The binder covers a patch of the halobacterial output domain-containing protein from Natrarchaeobius that spans a short helical stretch, the loops on either side of it and a neighboring strand. Alanines, valines and leucines share this surface with acidic side chains and arginines.

The target sequence is: MGPGESTTVTIVQEISDRDGVRPTDLEPPLYEVVDTEALDALFRSSGDDTDTATVRLEFTYRGYTVSVTGPQEVEIEPTRRSAESSSD

The starting binder, a nanobody of 119 residues, is: QVQLVESGGGLVQAGGSLRLSCTASGRITDNYLMAWFRQAPGKEREFLATVVWRNDRTYYMDSVKGRFTISRDKGKNTVYLQMDSLKPEDTAVYYCTAIHLRYEGENYWGQGTQVTVSS

Predicted complex (target, then binder):
Amino acid sequence: MGPGESTTVTIVQEISDRDGVRPTDLEPPLYEVVDTEALDALFRSSGDDTDTATVRLEFTYRGYTVSVTGPQEVEIEPTRRSAESSSD
Amino acid sequence: QVQLVESGGGLVQAGGSLRLSCTASGRITDNYLMAWFRQAPGKEREFLATVVWRNDRTYYMDSVKGRFTISRDKGKNTVYLQMDSLKPEDTAVYYCTAIHLRYEGENYWGQGTQVTVSS
Repeated sequence: MGPGESTTVTIVQEISDRDGVRPTDLEPPLYEVVDTEALDALFRSSGDDTDTATVRLEFTYRGYTVSVTGPQEVEIEPTRRSAESSSD
Repeated sequence: QVQLVESGGGLVQAGGSLRLSCTASGRITDNYLMAWFRQAPGKEREFLATVVWRNDRTYYMDSVKGRFTISRDKGKNTVYLQMDSLKPEDTAVYYCTAIHLRYEGENYWGQGTQVTVSS
């Protein structure tokens, strides 16, 4: 929660960690893919009870499917482009 | 400051369509997004779709993608939810909300409109 832990920041941090790059080096920048202000706004009020409302959004970014269910509840999975990854 | 009034709900047969409207009192500025939520009896309120007022970008919950369409008409200060291929599980009270893009706690909710889908 806190000012420095927006949904947008969480997504960027998670993907930069997975790709092994600095958050500032992600290409394309996240804001070119989604409206980051809208994303952060939609999840911002979940803590002051908006009463258990369920918000879930999903989009693709850098080959990942990003699923957001809360300000810091982000699931990131490779978009099914690596169907044969199990055979490494 | 902003009052939202939903309309267009009602009883409809499965497979049918309804168009919900939500009109805001006073001007919605470009600093808002508008969203639709619904709440079925005994369940939590769930997000359905949102449109950013300034640039018309939309986002949808997977469960309604392809069946529901959110749109807005700035001239009428109104947001719409077109609901097609309705199913009995879509039965709920549908709420319109306005969410400020920057300021926490400036969310507004309508009174809700009942949608009932019969089999």

All structures and outcomes here are computed rather than measured, with each ranking based on how a structure prediction model rates the interface. Residues are numbered sequentially along each chain, not by an antibody scheme. Every swap is in the binder, and each design is made from and compared with the reference, the best design so far.

What happens with R102A, which removes a CDR3 arginine that forms a salt bridge with the target's E37? The design ranks worse, and the model cannot place it on the target with confidence. Alanine has neither the charge nor the reach to pair with glutamate, so the starting interface probably leans on that bridge.

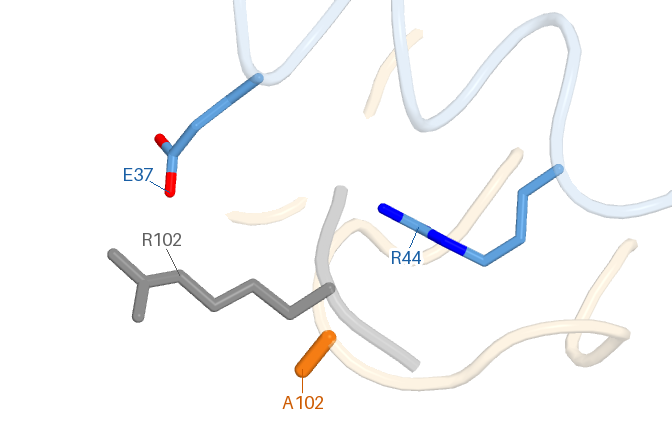
R102A is shown near the target's E37 and R44, with the old side chain gray, the new one orange and target residues blue. Dashes in these pictures mark polar contacts in a single prediction; a bond that most other predictions lack is treated as absent in the text.

How does L101D fare, given that this CDR3 leucine rests against the target's E37 and A38 and hydrogen-bonds through its backbone to the target's R44? It ranks worse, with no reliable docking. Aspartate gives up a nonpolar surface and would bring a negative charge close to E37, and either could be costly.

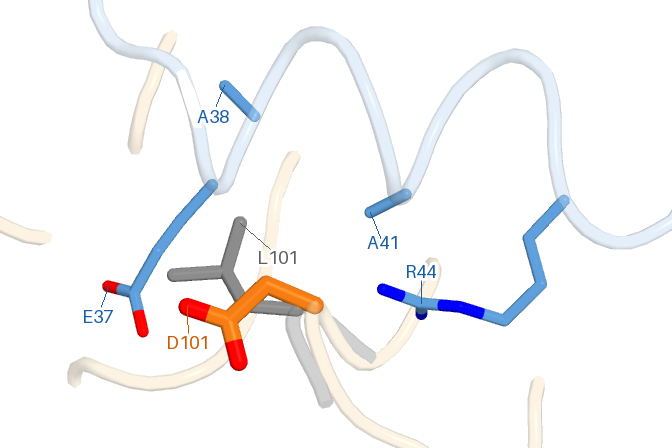
L101D is shown with the target's E37, A38, A41 and R44.

What about I99V+L101G+Y103S, which shrinks that leucine along with two CDR3 neighbors, I99 against the target's A41 and Y103 grazing the target's R44? This design ranks worse, and its position is uncertain. The loop loses side-chain bulk and glycine may loosen it, but the three effects cannot be separated.

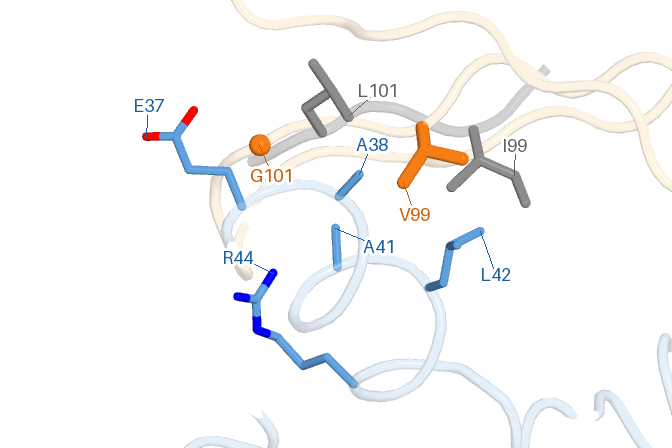
L101G and I99V are shown with the target's E37, A38, A41, L42 and R44.

How does R57Y+I99Q+H100Y compare? In CDR2, R57 only brushes the target's Y31, V34 and D35, while in CDR3, I99 meets the target's A41 and H100 lightly touches its A41 and R44. The combination ranks worse and yields no dependable pose. Losing a positive charge near D35 or putting a polar amide against A41 could each contribute.

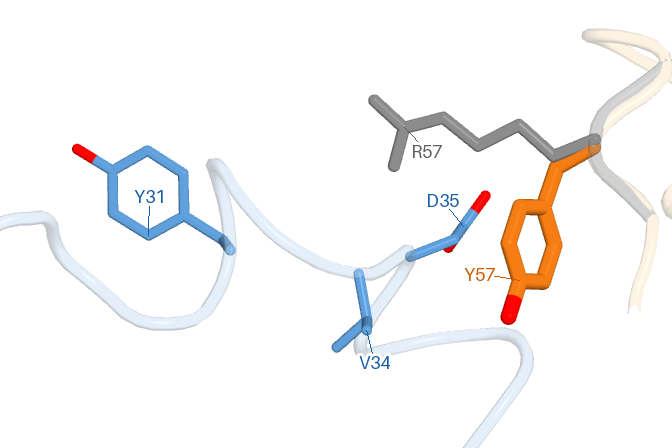
R57Y is shown with the target's Y31, V34 and D35.

What does L33Y do to the design, where the CDR1 leucine sits against the target's A38? It ranks worse, and the model finds no convincing placement. A tyrosine ring may be too large for a position so close to the helix.

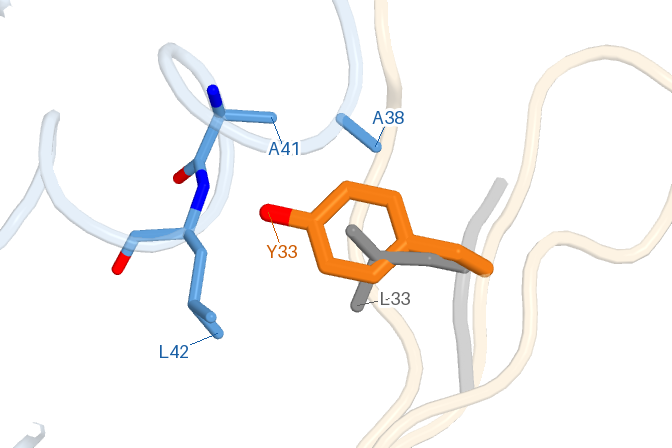
L33Y is shown with the target's A38, A41 and L42.

And L33N, at the same contact with the target's A38? This too ranks worse, without a trustworthy pose. Asparagine is near leucine in size, but an alanine's methyl group offers its amide no hydrogen-bond partner. Taken with tyrosine, this suggests a preference for a compact, nonpolar side chain.

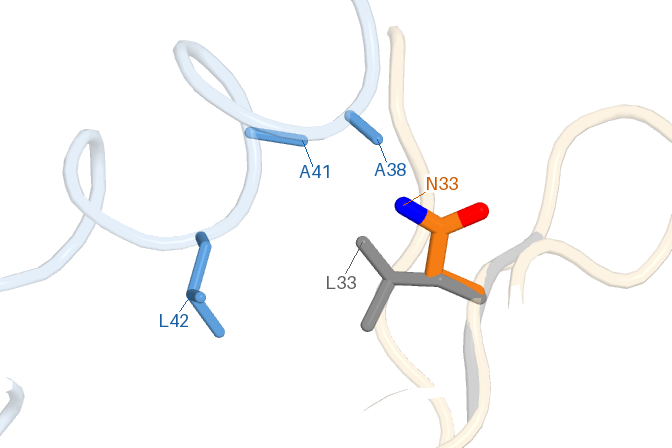
L33N is shown with the target's A38, A41 and L42.

How does L101W do in place of the leucine lying against the target's E37 and A38? The design ranks worse, and its docking is unresolved. Tryptophan is largely nonpolar, so hydrophobicity alone seems insufficient, and its broad ring may not fit where leucine does.

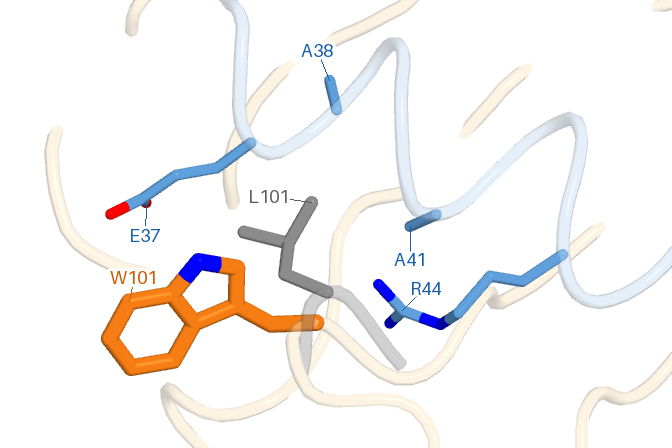
L101W is shown with the target's E37, A38, A41 and R44.

What comes of L101R+Y103R+N107D, which changes that same leucine, the tyrosine skimming the target's R44, and a CDR3 asparagine hydrogen-bonded to the target's S45? It ranks worse, with no clear pose to inspect. Arginine at 101 could in principle pair with E37, but it might also repel the target's R44. No single swap can be blamed, although every design that replaces L101 has fallen behind.

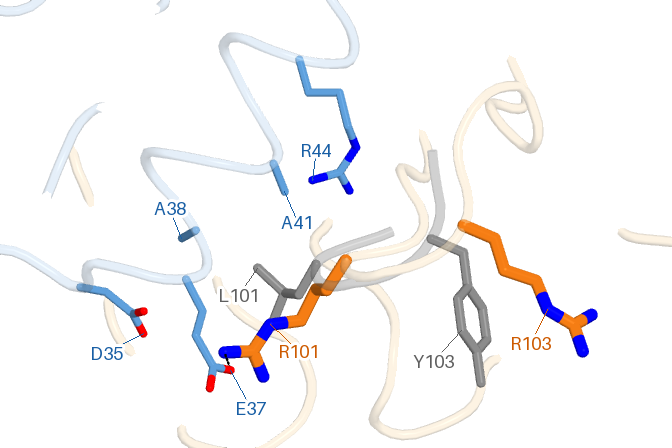
L101R and Y103R are shown with the target's D35, E37, A38, A41 and R44.

Where does T50N land, given that this CDR2 threonine makes only faint contact with the target's L42? It ranks worse, and the model is unsure where the binder sits. So slight a contact does not explain the result, though a more polar group may be unwelcome beside leucine.

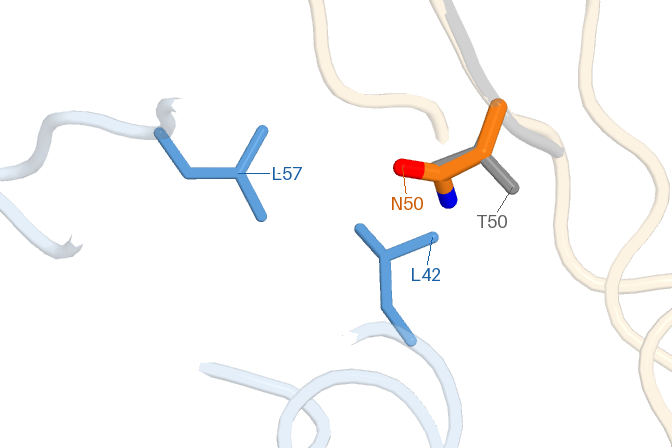
T50N is shown with the target's L42 and L57.

What is the effect of E104P, at a CDR3 glutamate that lies against the target's R44? The design ranks better and becomes the reference. Proline keeps the contact with R44. Elsewhere, the binder's Y59 gains packing against the target's D35 and loses it against the target's L57, and the binder's W109 reaches the target's D49. The glutamate had no salt bridge to lose, and proline's ring may steady the loop in a suitable shape.

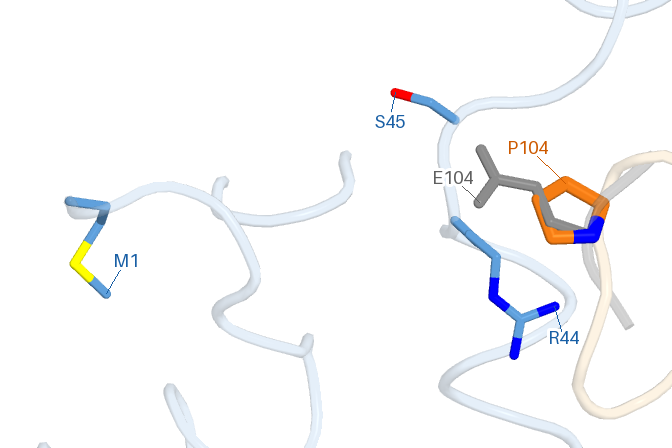
E104P is shown with the target's M1, R44 and S45.

How does Y59W+Y103R+G105Q compare with the new reference? In CDR2, Y59 lies against the target's V34 and D35 and hydrogen-bonds to the backbone of D35. In CDR3, Y103 just reaches the target's R44, and G105 has no lasting contact. This design ranks far better, and all three swaps are carried forward.

W59 spreads across the target's V34, D35, A38, L39 and L57, whereas R103 makes no consistent contact and Q105 only grazes the target's S46. The pose also shifts. The binder's framework F37 trades the target's A53 for its L42, the binder's E44 exchanges a hydrogen bond to the target's T54 for a salt bridge with its R56, and the binder's L33 loses a contact with L42. A larger ring covering more nonpolar surface is a plausible cause, but this design cannot isolate it.

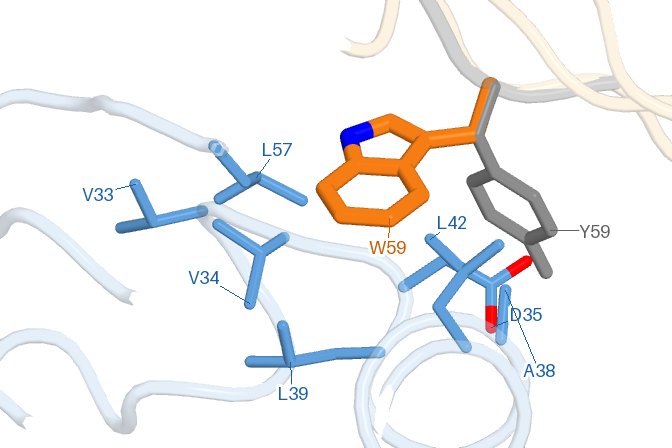
Y59W is shown with the target's V33, V34, D35, A38, L39, L42 and L57.

What happens with T29S+W59Y+P104S? T29 in CDR1 has no regular contact, W59 spans the patch just described, and P104 now nestles against the target's R44, S45 and S46. The result ranks worse. Tyrosine regains its hydrogen bond to the backbone of D35 but packs only against the target's L57, S104 just brushes R44, and S29 stays clear of the target. The binder shifts, recovering backbone hydrogen bonds to the target's T54 and losing the salt bridge to its R56. Thinner packing at 59, 104 or both is the likely cost.

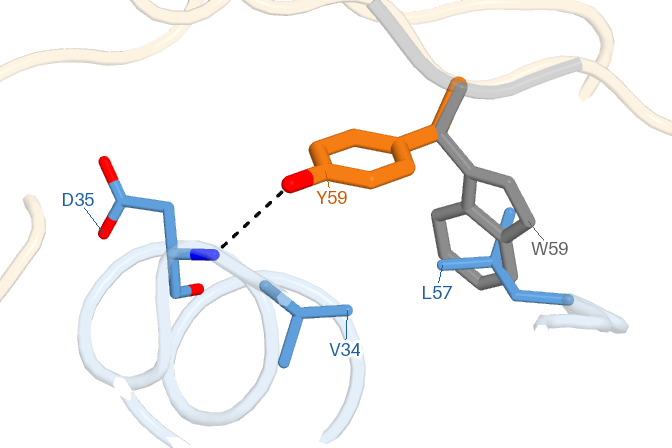
W59Y is shown with the target's V34, D35 and L57.

How does I99V do by itself, with the isoleucine now touching the target's A41 and L42? It ranks better and takes over as the reference. Valine keeps both contacts, and the binder's E44 gains one with the target's T54. The contacts say little about why, though a side chain one carbon shorter may sit more easily against the helix. The same swap appeared earlier with L101G+Y103S, so a setback for a combination need not rule out each of its parts.

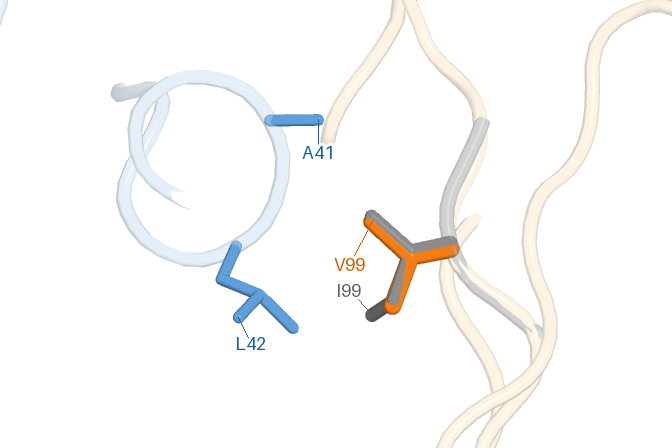
I99V is shown with the target's A41 and L42.

What does W59R bring, replacing the ring that covers the target's V34, D35, A38, L39 and L57? The design ranks far worse, and no pose is predicted with confidence. Although D35 offers an opposite charge, the rest of this patch is nonpolar and probably suits a flexible, charged chain poorly.

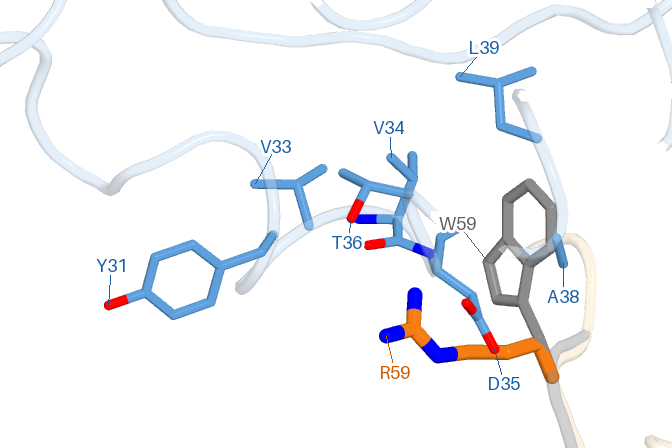
W59R is shown with the target's Y31, V33, V34, D35, T36, A38 and L39.

How does R57Y+P104I+Q105L fare? By now the binder's R57 forms salt bridges with the target's D35 and E37, P104 rests on the target's R44, S45 and S46, and Q105 lightly meets S46. It ranks far worse, leaving the placement in doubt. Tyrosine cannot replace the charge pairing, and isoleucine lacks proline's hold on the backbone, but how much each of the three swaps matters is unknown.

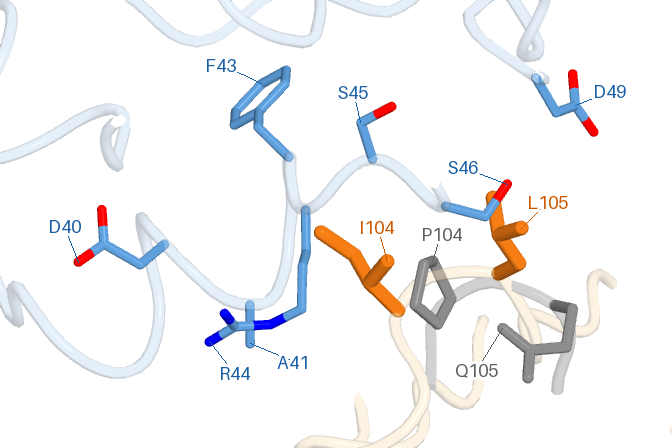
P104I and Q105L are shown with the target's D40, A41, F43, R44, S45, S46 and D49.

What about W59I, an aliphatic side chain in place of the tryptophan that stretches from the target's V34 to its L57? This design ranks far worse. Isoleucine keeps only the contact with L57, and the pose moves, parting the binder's F37 from the target's L42 and the binder's E44 from the target's T54 and R56. Together with W59R, this suggests that the site needs tryptophan's breadth as well as its nonpolar character.

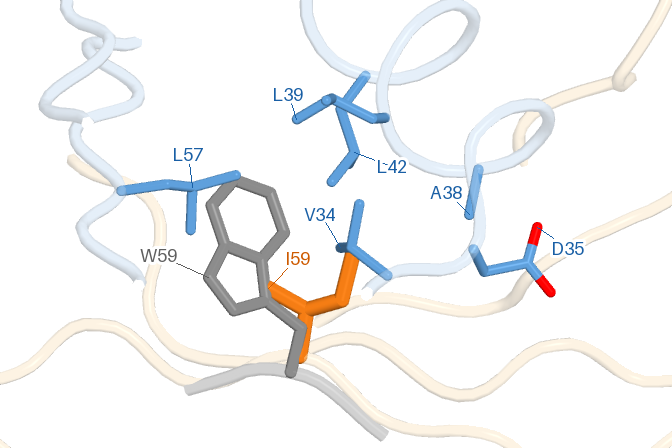
W59I is shown with the target's V34, D35, A38, L39, L42 and L57.

Where does W53V+W59Y+V99I fall? W53 in CDR2 has no persistent contact, W59 covers its usual patch, and V99 touches the target's A41 and L42. The design ranks far worse. V53 still makes no steady contact, Y59 meets the target's V34 and D35 but misses its A38, L39 and L57, and I99 keeps only A41. The pose shifts and again loses the framework contacts of F37 with L42 and E44 with R56. Reversing two earlier swaps probably accounts for the drop, though an effect of W53V on the loop cannot be excluded.

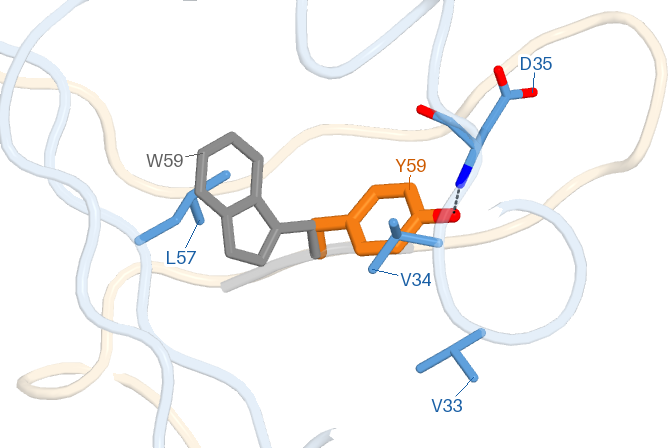
W59Y is shown with the target's V33, V34, D35 and L57.

What does L33V change, at the leucine that still sits against the target's A38? It ranks about the same, so the reference stays. Valine only just reaches A38, which suggests that close packing here is not essential in this pose. Unlike tyrosine and asparagine, it is both compact and nonpolar, although those two were tried in the starting design.

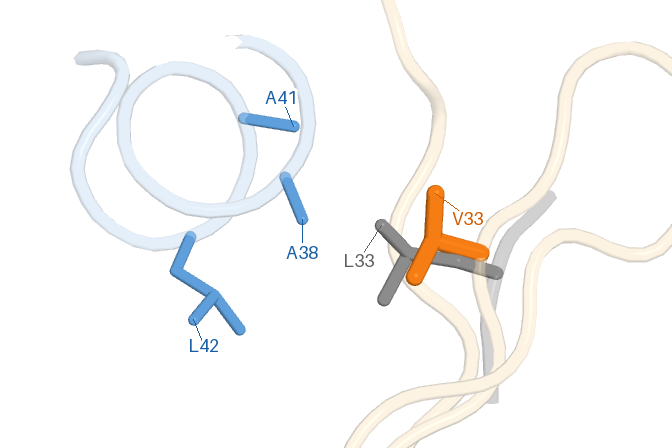
L33V is shown with the target's A38, A41 and L42.

The best design overall carries Y59W+I99V+Y103R+E104P+G105Q. It ranks far better than the start, and its interface is predicted with confidence.

Its sequence is: QVQLVESGGGLVQAGGSLRLSCTASGRITDNYLMAWFRQAPGKEREFLATVVWRNDRTWYMDSVKGRFTISRDKGKNTVYLQMDSLKPEDTAVYYCTAVHLRRPQENYWGQGTQVTVSS

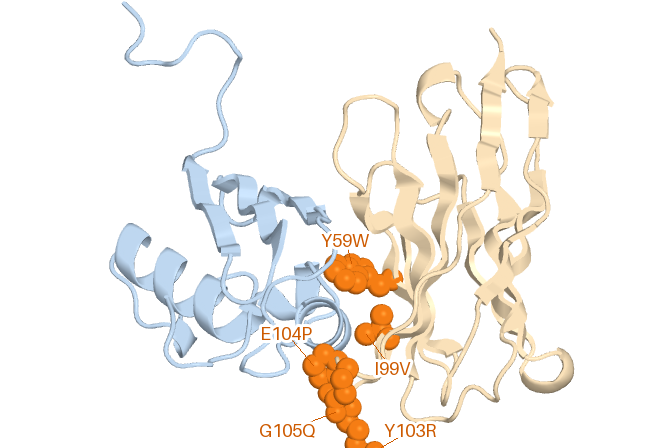
The final complex is shown with the target pale blue, the binder pale orange and the side chains that differ from the start as orange spheres.

What, then, does this target want from a binder? The predictions favor a broad aromatic side chain at binder position 59, where tryptophan covers the target's V34, D35, A38, L39 and L57. Along the helix they favor modest nonpolar residues, with valine at 99 against A41 and L42, and leucine or valine at 33 beside A38. In CDR3 they favor proline at 104 against the target's R44 to S46, and keeping leucine at 101, whose backbone bonds to R44.

The framework carries much of the remaining modelled interface. The binder's F37, F47, M61 and W109 together cover the target's L42, V55 and L57, while the backbones of the binder's R45 and F47 hydrogen-bond to that of the target's R56. Opposite charges complete it, with the binder's E44 paired to R56 and its R57 to the target's D35 and E37, though neither residue was swapped alone.

The predictions argue against smaller or charged side chains at 59, bulky or polar ones at 33, aspartate or tryptophan at 101, and asparagine at 50. They also favor retaining R102, although the evidence comes from the starting design and its salt bridge is not part of the final interface.